The target is an HTH cro/C1-type domain-containing protein from Niabella.

Target sequence: MLLTGIAIVAKQLREKLGLSQEEVVNDIKIKTDISIHIGRIETAVGNISVSNLSLLCEYYNISLSKFMTKVEEAMKKIKRQK

Starting nanobody, numbered sequentially along the chain: QVQLVESGGGLVQAGGSLRLSCAASGSDFNILVMGWYRQAPGKQRELVAAIGLSGSTKYADSVKGRFTLSRDNAKNTVYLQMNSLKPEDTAVYYCNVRTSGEYWGQGTQVTVSS

Co-folded model of the target and the binder:
Amino acid sequence: MLLTGIAIVAKQLREKLGLSQEEVVNDIKIKTDISIHIGRIETAVGNISVSNLSLLCEYYNISLSKFMTKVEEAMKKIKRQK
Amino acid sequence: QVQLVESGGGLVQAGGSLRLSCAASGSDFNILVMGWYRQAPGKQRELVAAIGLSGSTKYADSVKGRFTLSRDNAKNTVYLQMNSLKPEDTAVYYCNVRTSGEYWGQGTQVTVSS
């Protein structure tokens, strides 16, 4: 549930910007020299470290607390659909 | 909050050139995407060109090879070099920047006479 919520919110933020997953990977790698696997995050097939989650939030100009609030709202919607 | 200052529009003969500039200021937010849209009378606003932090660009098919988009990340400024202008390029050109939100310039008129 948590990783699915993270995937949903990360995808929403990226799509609002009109960016591909590859563009986000490249932007973050150029600024930080860290490769974040955006595709795995957005399909909920792999974990994300706390440090990489923090970098992703910095990239999207969103605080970690606001990001996680959106994640919790996404998790509530998944439960309602069941 | 983000403030946008646009410049460079005007009247030009077909085949001529113009250079548009847009400077973004007022925040420490990452300016993730910068670019230009245009709207001709009676038509929908359409993407002209956009550029990301890494310099990856997208262009409308109608402007490829004639328009060049670049950005100066230190100044948060985007430049649109418009060459070989045609009457169908006549429109109001709007600067667009994206952070966690989206911001629009007031628009600048570009008029290409035959």

All structures and binding effects described here, however plausible, are computed predictions and have not been measured.

The first variant changes T to V at position 99, in the binder's CDR3. Its affinity for the target is estimated to be far lower than that of the starting design, which remains the reference. T99 only grazes target L17 and N61, and with valine the complex cannot be modelled reliably. The two side chains are similar in size, so the threonine hydroxyl may matter, though no contact shows how.

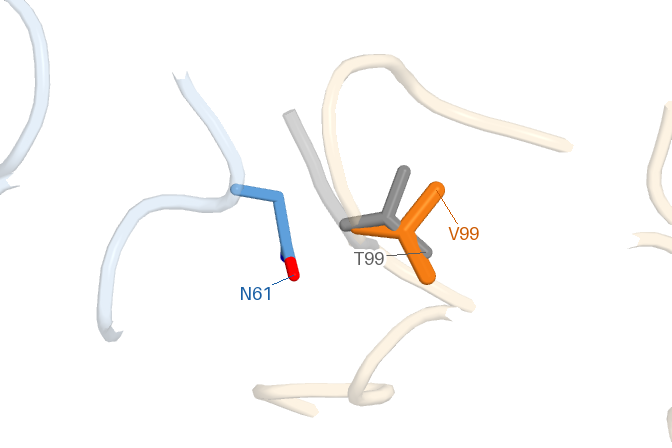
T to V at position 99, overlaid on the earlier pose near target N61, with the old side chain gray, the new one orange and the target blue. These views use one predicted model apiece and draw its polar contacts as dashes; a bond that most other predictions lack is treated as absent in the text.

The next substitution is F to D at position 29, in CDR1. By the model's reckoning, this variant is a much stronger binder than the reference. Both residues rest against target N61, so the contacts do not explain the gain. A small, charged side chain may suit this polar neighbour better than an aromatic ring does. The variant becomes the reference.

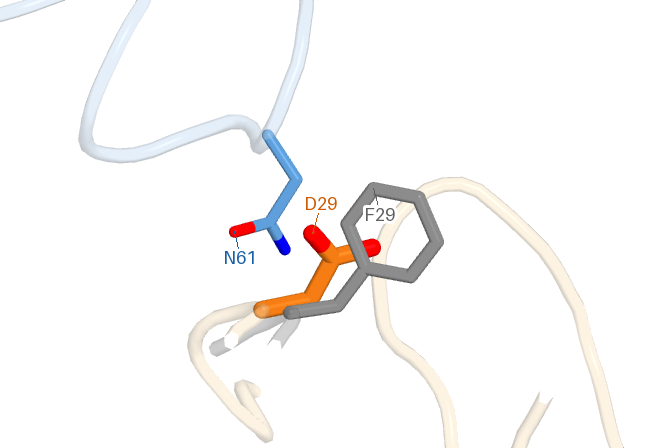
F to D at position 29, beside target N61.

With N to D at position 30, L to F at position 32 and S to N at position 56, the modelled complex seems far more loosely bound. In the reference, N30 hydrogen-bonds to target K31 and N61 and to the backbone of E58 and Y59. Binder L32 lies against target L17, Y59 and Y60, and binder S56 hydrogen-bonds to target E23. The variant finds no dependable placement. Aspartate cannot donate hydrogen bonds to backbone carbonyls as asparagine can, but any of the three changes could be responsible.

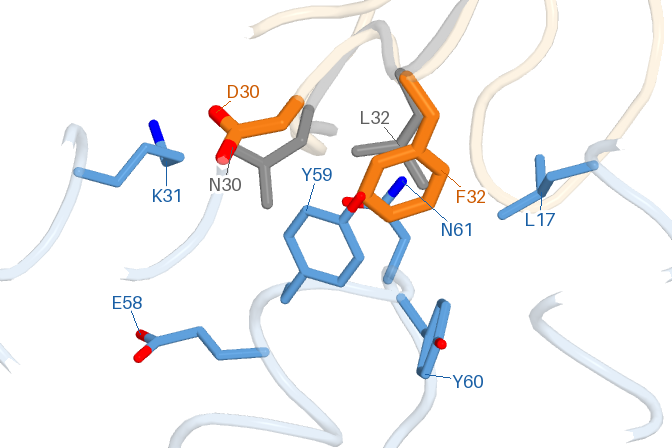
L to F at position 32 and N to D at position 30, overlaid on the earlier pose near target L17, K31 and E58 to N61.

Position 30 then changes alone, from N to L. This variant's estimated affinity is far below that of the reference, and its position on the target is uncertain. Leucine is roughly the size of asparagine but has no amide, which suggests that the hydrogen bonds of N30 matter more than the space it fills.

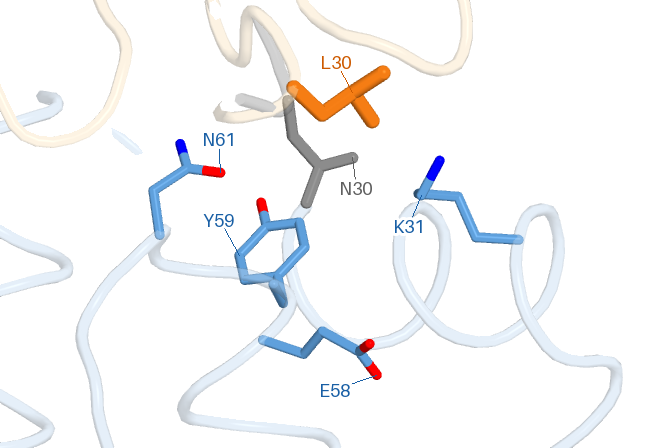
N to L at position 30, overlaid on the earlier pose near target K31, E58, Y59 and N61.

T to V at position 99 comes up again, now alongside D29. The model rates this variant a much weaker binder than the reference. This time valine sits against target N61, which threonine only brushes. The closer contact brings no benefit, perhaps because it puts a wholly nonpolar side chain beside a polar amide.

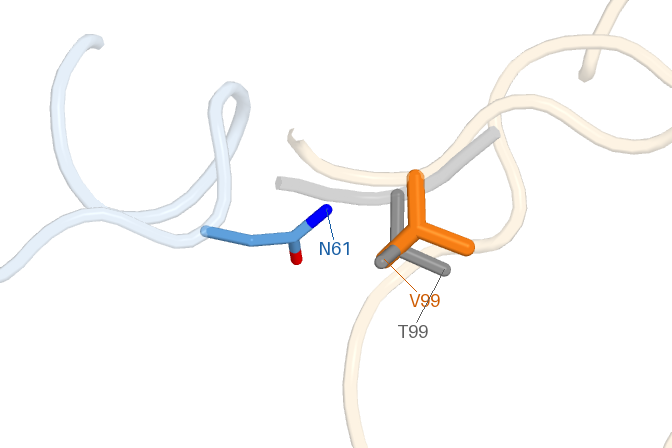
T to V at position 99, beside target N61.

With G to N at position 52, in CDR2, the predicted complex seems more tightly bound. Glycine has no lasting contact with the target, whereas asparagine reaches target D27, lies against it and hydrogen-bonds to it. An amide donor is a natural partner for this acidic helix residue, which probably accounts for the gain. N52 joins D29 in the reference.

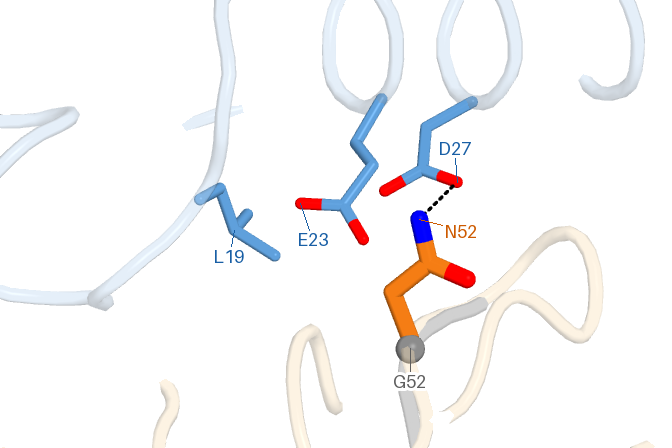
G to N at position 52, with target L19, E23 and D27.

Another variant changes S to G at position 100, in CDR3. Its affinity is estimated to be far lower than that of the reference. Serine rests against target N61, and the glycine variant yields no trustworthy binding geometry. Removing the side chain may both cost that contact and make the loop too flexible.

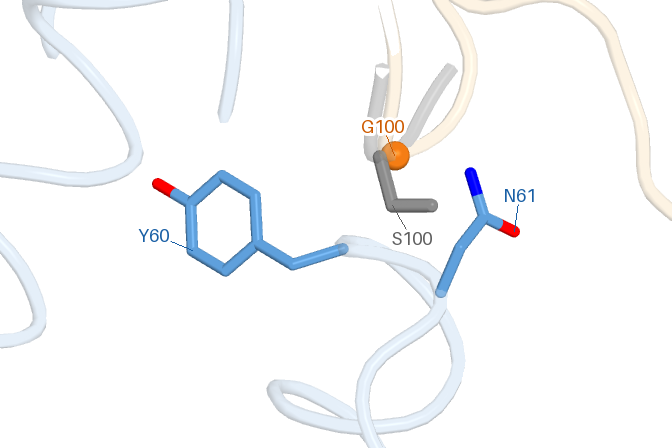
S to G at position 100, overlaid on the earlier pose near target Y60 and N61.

Next come D to E at position 29, L to Y at position 53 and S to R at position 54. By the model's reckoning, the variant is a far weaker binder than the reference. In the reference, D29 touches target N61, L53 lies against target D27 and K31, and S54 fits against target N26 and D27, hydrogen-bonding to the latter. The variant cannot be placed with confidence. Larger side chains may crowd CDR2 away from the helix, although the three effects cannot be separated.

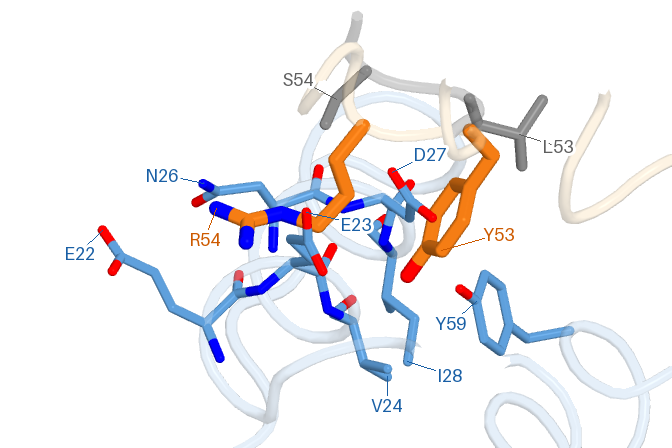
L to Y at position 53 and S to R at position 54, overlaid on the earlier pose near target E23, N26, D27 and Y59.

With L to I at position 32, the modelled complex seems about as tightly bound as before. Isoleucine keeps the hydrophobic contacts with target L17 and Y59 and gives up the one with Y60, apparently at little cost. The reference keeps L32.

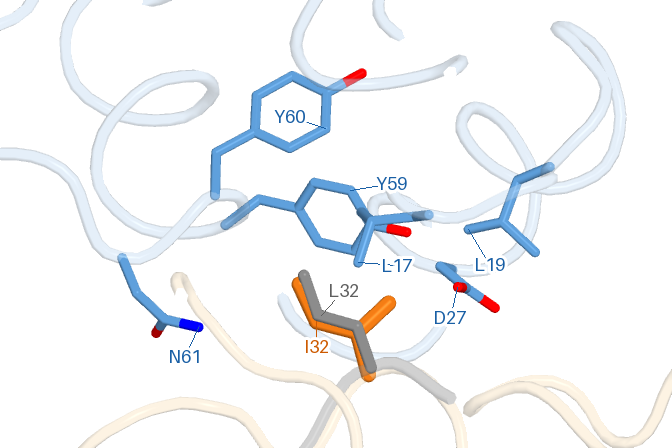
L to I at position 32, among target residues including L17, Y59 and Y60.

The following variant combines L to I at position 32 with S to L at position 100 and G to E at position 101. Its affinity is estimated to be higher than that of the reference. I32 again meets target L17 and Y59. Position 100 trades target N61 for the nonpolar L13 and I62, while E101 just brushes target K16, where glycine has no steady contact. Binder T99 gains a backbone hydrogen bond to target N61. Meanwhile, binder N30 loses its packing against target K31 and its side-chain bond to N61, and binder R98 loses its bond to the target L17 backbone. The new hydrophobic contact is a plausible source of the gain, but it is not tested alone. All three substitutions enter the reference.

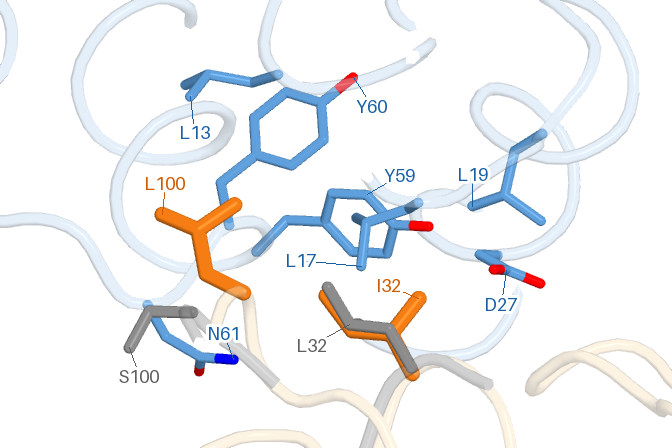
L to I at position 32 and S to L at position 100, among target residues including L13, L17, Y59 and N61.

In CDR2, the next substitution is L to R at position 53. The model makes this variant a much weaker binder than the reference. L53 lies against target D27, K31 and Y59, and its backbone hydrogen-bonds to D27. With arginine, no convincing arrangement emerges. Although target D27 is acidic, a long cationic side chain may fit poorly here or be repelled by K31.

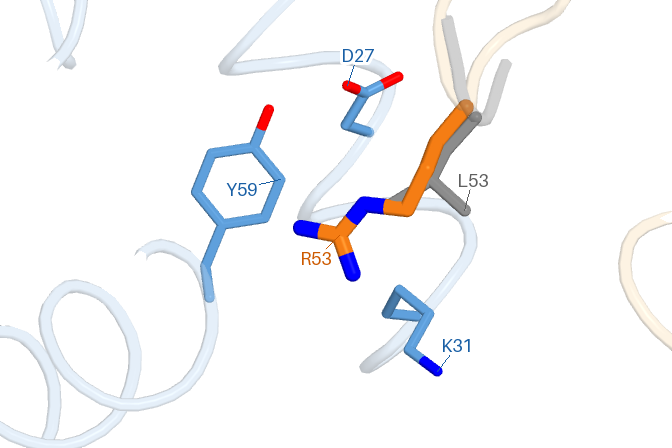
L to R at position 53, overlaid on the earlier pose near target D27, K31 and Y59.

With D to T at position 29, N to Y at position 30 and R to I at position 98, the computed complex seems far more loosely bound. In the reference, D29 touches target N61, N30 hydrogen-bonds to target K31, E58, Y59 and N61, and R98 only skims target K16 and L17. The variant's contacts are too uncertain to read. A bulky ring at position 30 is a likely problem, given the result with leucine there, but the other changes may contribute.

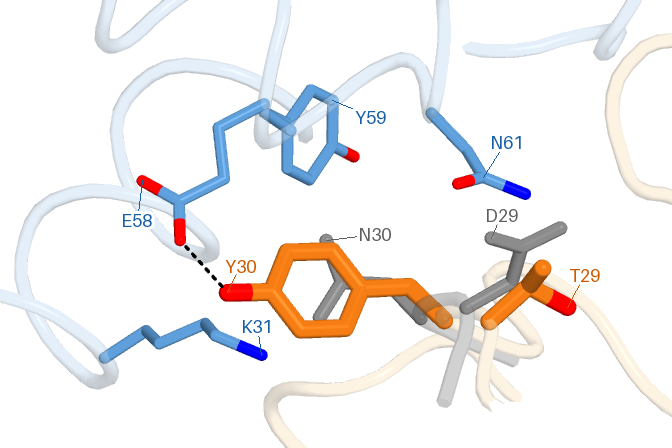
N to Y at position 30 and D to T at position 29, with target K31, E58, Y59 and N61.

Position 52 next changes from N to L. The variant's estimated affinity falls far below that of the reference. Leucine cannot make the hydrogen bond to target D27 and leans on E23 instead. Binder V33 also loses target L19, and binder L53 loses both its backbone bond to target D27 and its contact with K31. New packing of binder S54 against target D27 and a restored bond from binder R98 to the target L17 backbone do not compensate. The N52 amide appears to help seat the surrounding residues.

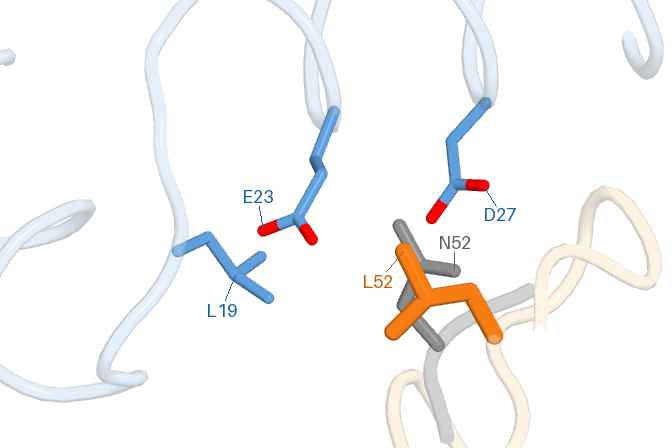
N to L at position 52, with target L19, E23 and D27.

Another substitution is L to I at position 100. By the model's reckoning, this variant is about as good a binder as the reference. Isoleucine keeps target L13 and exchanges I62 for K16, L17 and Y60. Binder N30 and R98 regain their hydrogen bonds to target N61 and the L17 backbone, respectively. This largely nonpolar patch seems to accept either isomer, and touching more residues brings no clear advantage. The reference keeps L100.

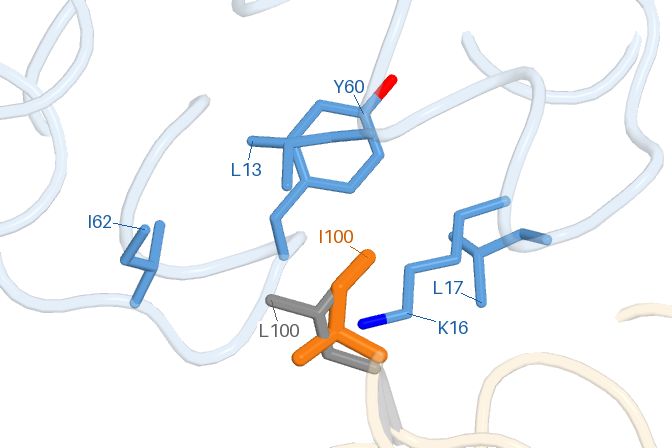
L to I at position 100, with target L13, K16, L17, Y60 and I62.

With D to F at position 29, I to L at position 32 and L to S at position 100, the predicted complex seems more loosely bound. All three restore starting residues. F29 still touches target N61, L32 regains target Y60, and S100 leaves target L13 and I62 for N61. Binder T99 loses its backbone bond to target N61, although binder N30 and R98 recover contacts with target K31 and L17. Since leucine and isoleucine at position 32 fare alike in the earlier comparison, positions 29 and 100 are the likelier causes.

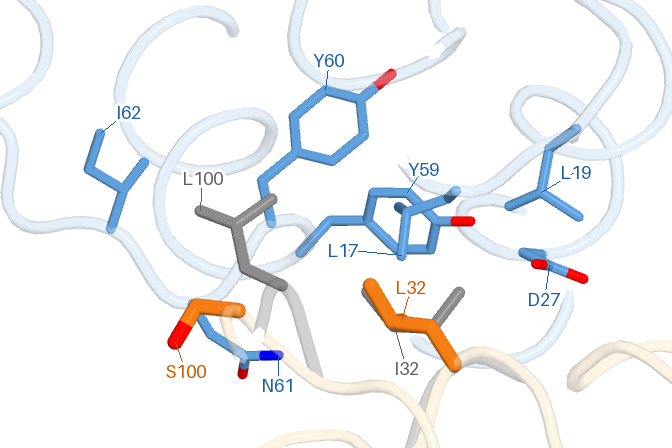
I to L at position 32 and L to S at position 100, among target residues including L17 and Y59 to I62.

A further variant carries I to M at position 32, S to G at position 54 and L to I at position 100. Its affinity is estimated to be far lower than that of the reference. M32 adds target Y60 and N61 to L17 and Y59, and I100 makes the same contacts as it does alone. G54 keeps the backbone bond to target D27 but lacks serine's side-chain bond to it and the contact with N26. Nearby, binder N52 no longer packs against target D27, and binder L53 loses its bond to D27 and its contact with target Y59. I100 alone is tolerated, so a loosened CDR2 is a reasonable explanation, though methionine may share the blame.

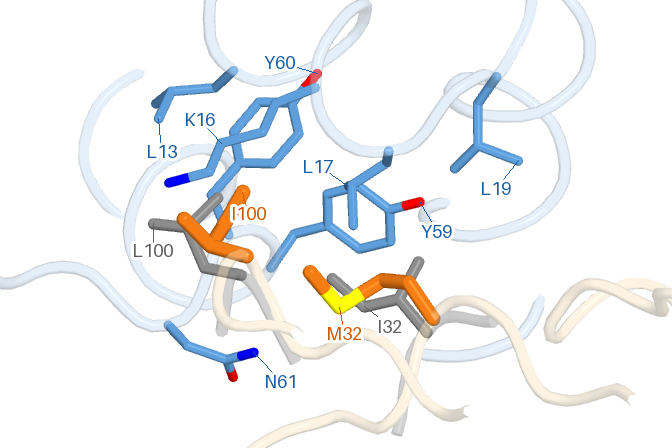
I to M at position 32 and L to I at position 100, among target residues including L13, L17, Y59 and Y60.

In CDR3, position 99 changes from T to H. The model judges this variant a much weaker binder than the reference. Histidine rests against target N61 without threonine's backbone hydrogen bond to it, and binder L100 loses target L13. The ring may shift the loop enough to disturb both interactions.

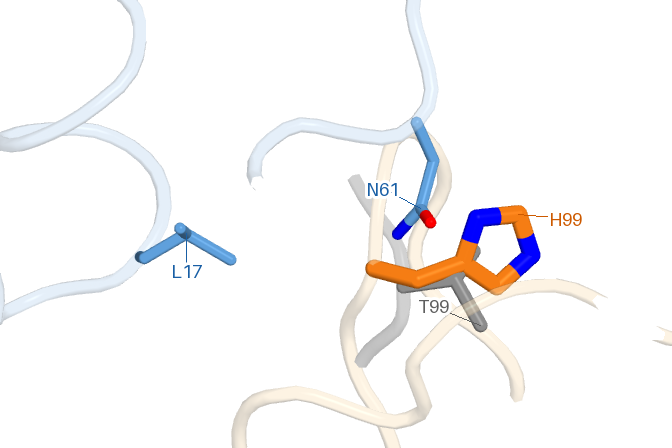
T to H at position 99, with target L17 and N61.

The best design overall is the standing reference, with F to D at position 29, L to I at position 32, G to N at position 52, S to L at position 100 and G to E at position 101. It is predicted to bind far more strongly than the starting nanobody, and its interface is modelled with confidence.

Final sequence: QVQLVESGGGLVQAGGSLRLSCAASGSDDNIIVMGWYRQAPGKQRELVAAINLSGSTKYADSVKGRFTLSRDNAKNTVYLQMNSLKPEDTAVYYCNVRTLEEYWGQGTQVTVSS

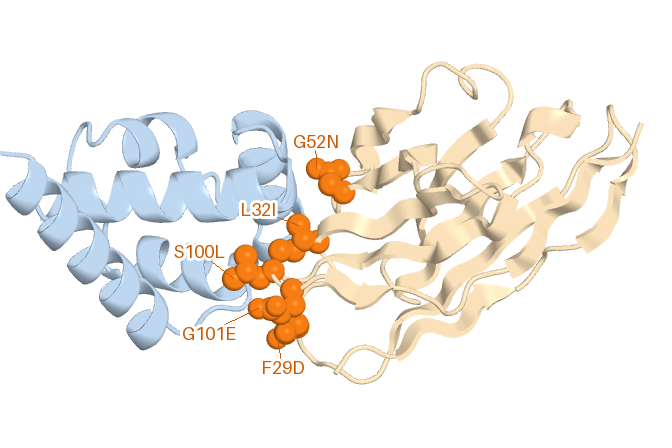
The whole final complex, with the target pale blue, the binder pale orange and the side chains that differ from the start as orange spheres.

For this target, the predictions favor compact hydrogen-bonding residues alongside aliphatic ones. In CDR1, they favor D over F at position 29, beside target N61, and N at position 30, against the target backbone at E58 and Y59. Position 32 takes L or I against target L17 and Y59, while V33, never varied, covers target L19. In CDR2, N52, L53 and S54 gather around target D27, with S56 and K58 engaging target E23. In CDR3, the preference is for T at position 99, whose backbone bonds to target N61, and L or I at position 100, near target L13.

The predictions disfavor leucine in place of the amide at position 30 or 52, arginine at 53, valine or histidine at 99, and glycine at 100. Replacing S54 also looks risky, though it is tested only in combination. Extra packing does not appear to make up for lost hydrogen bonds around target D27.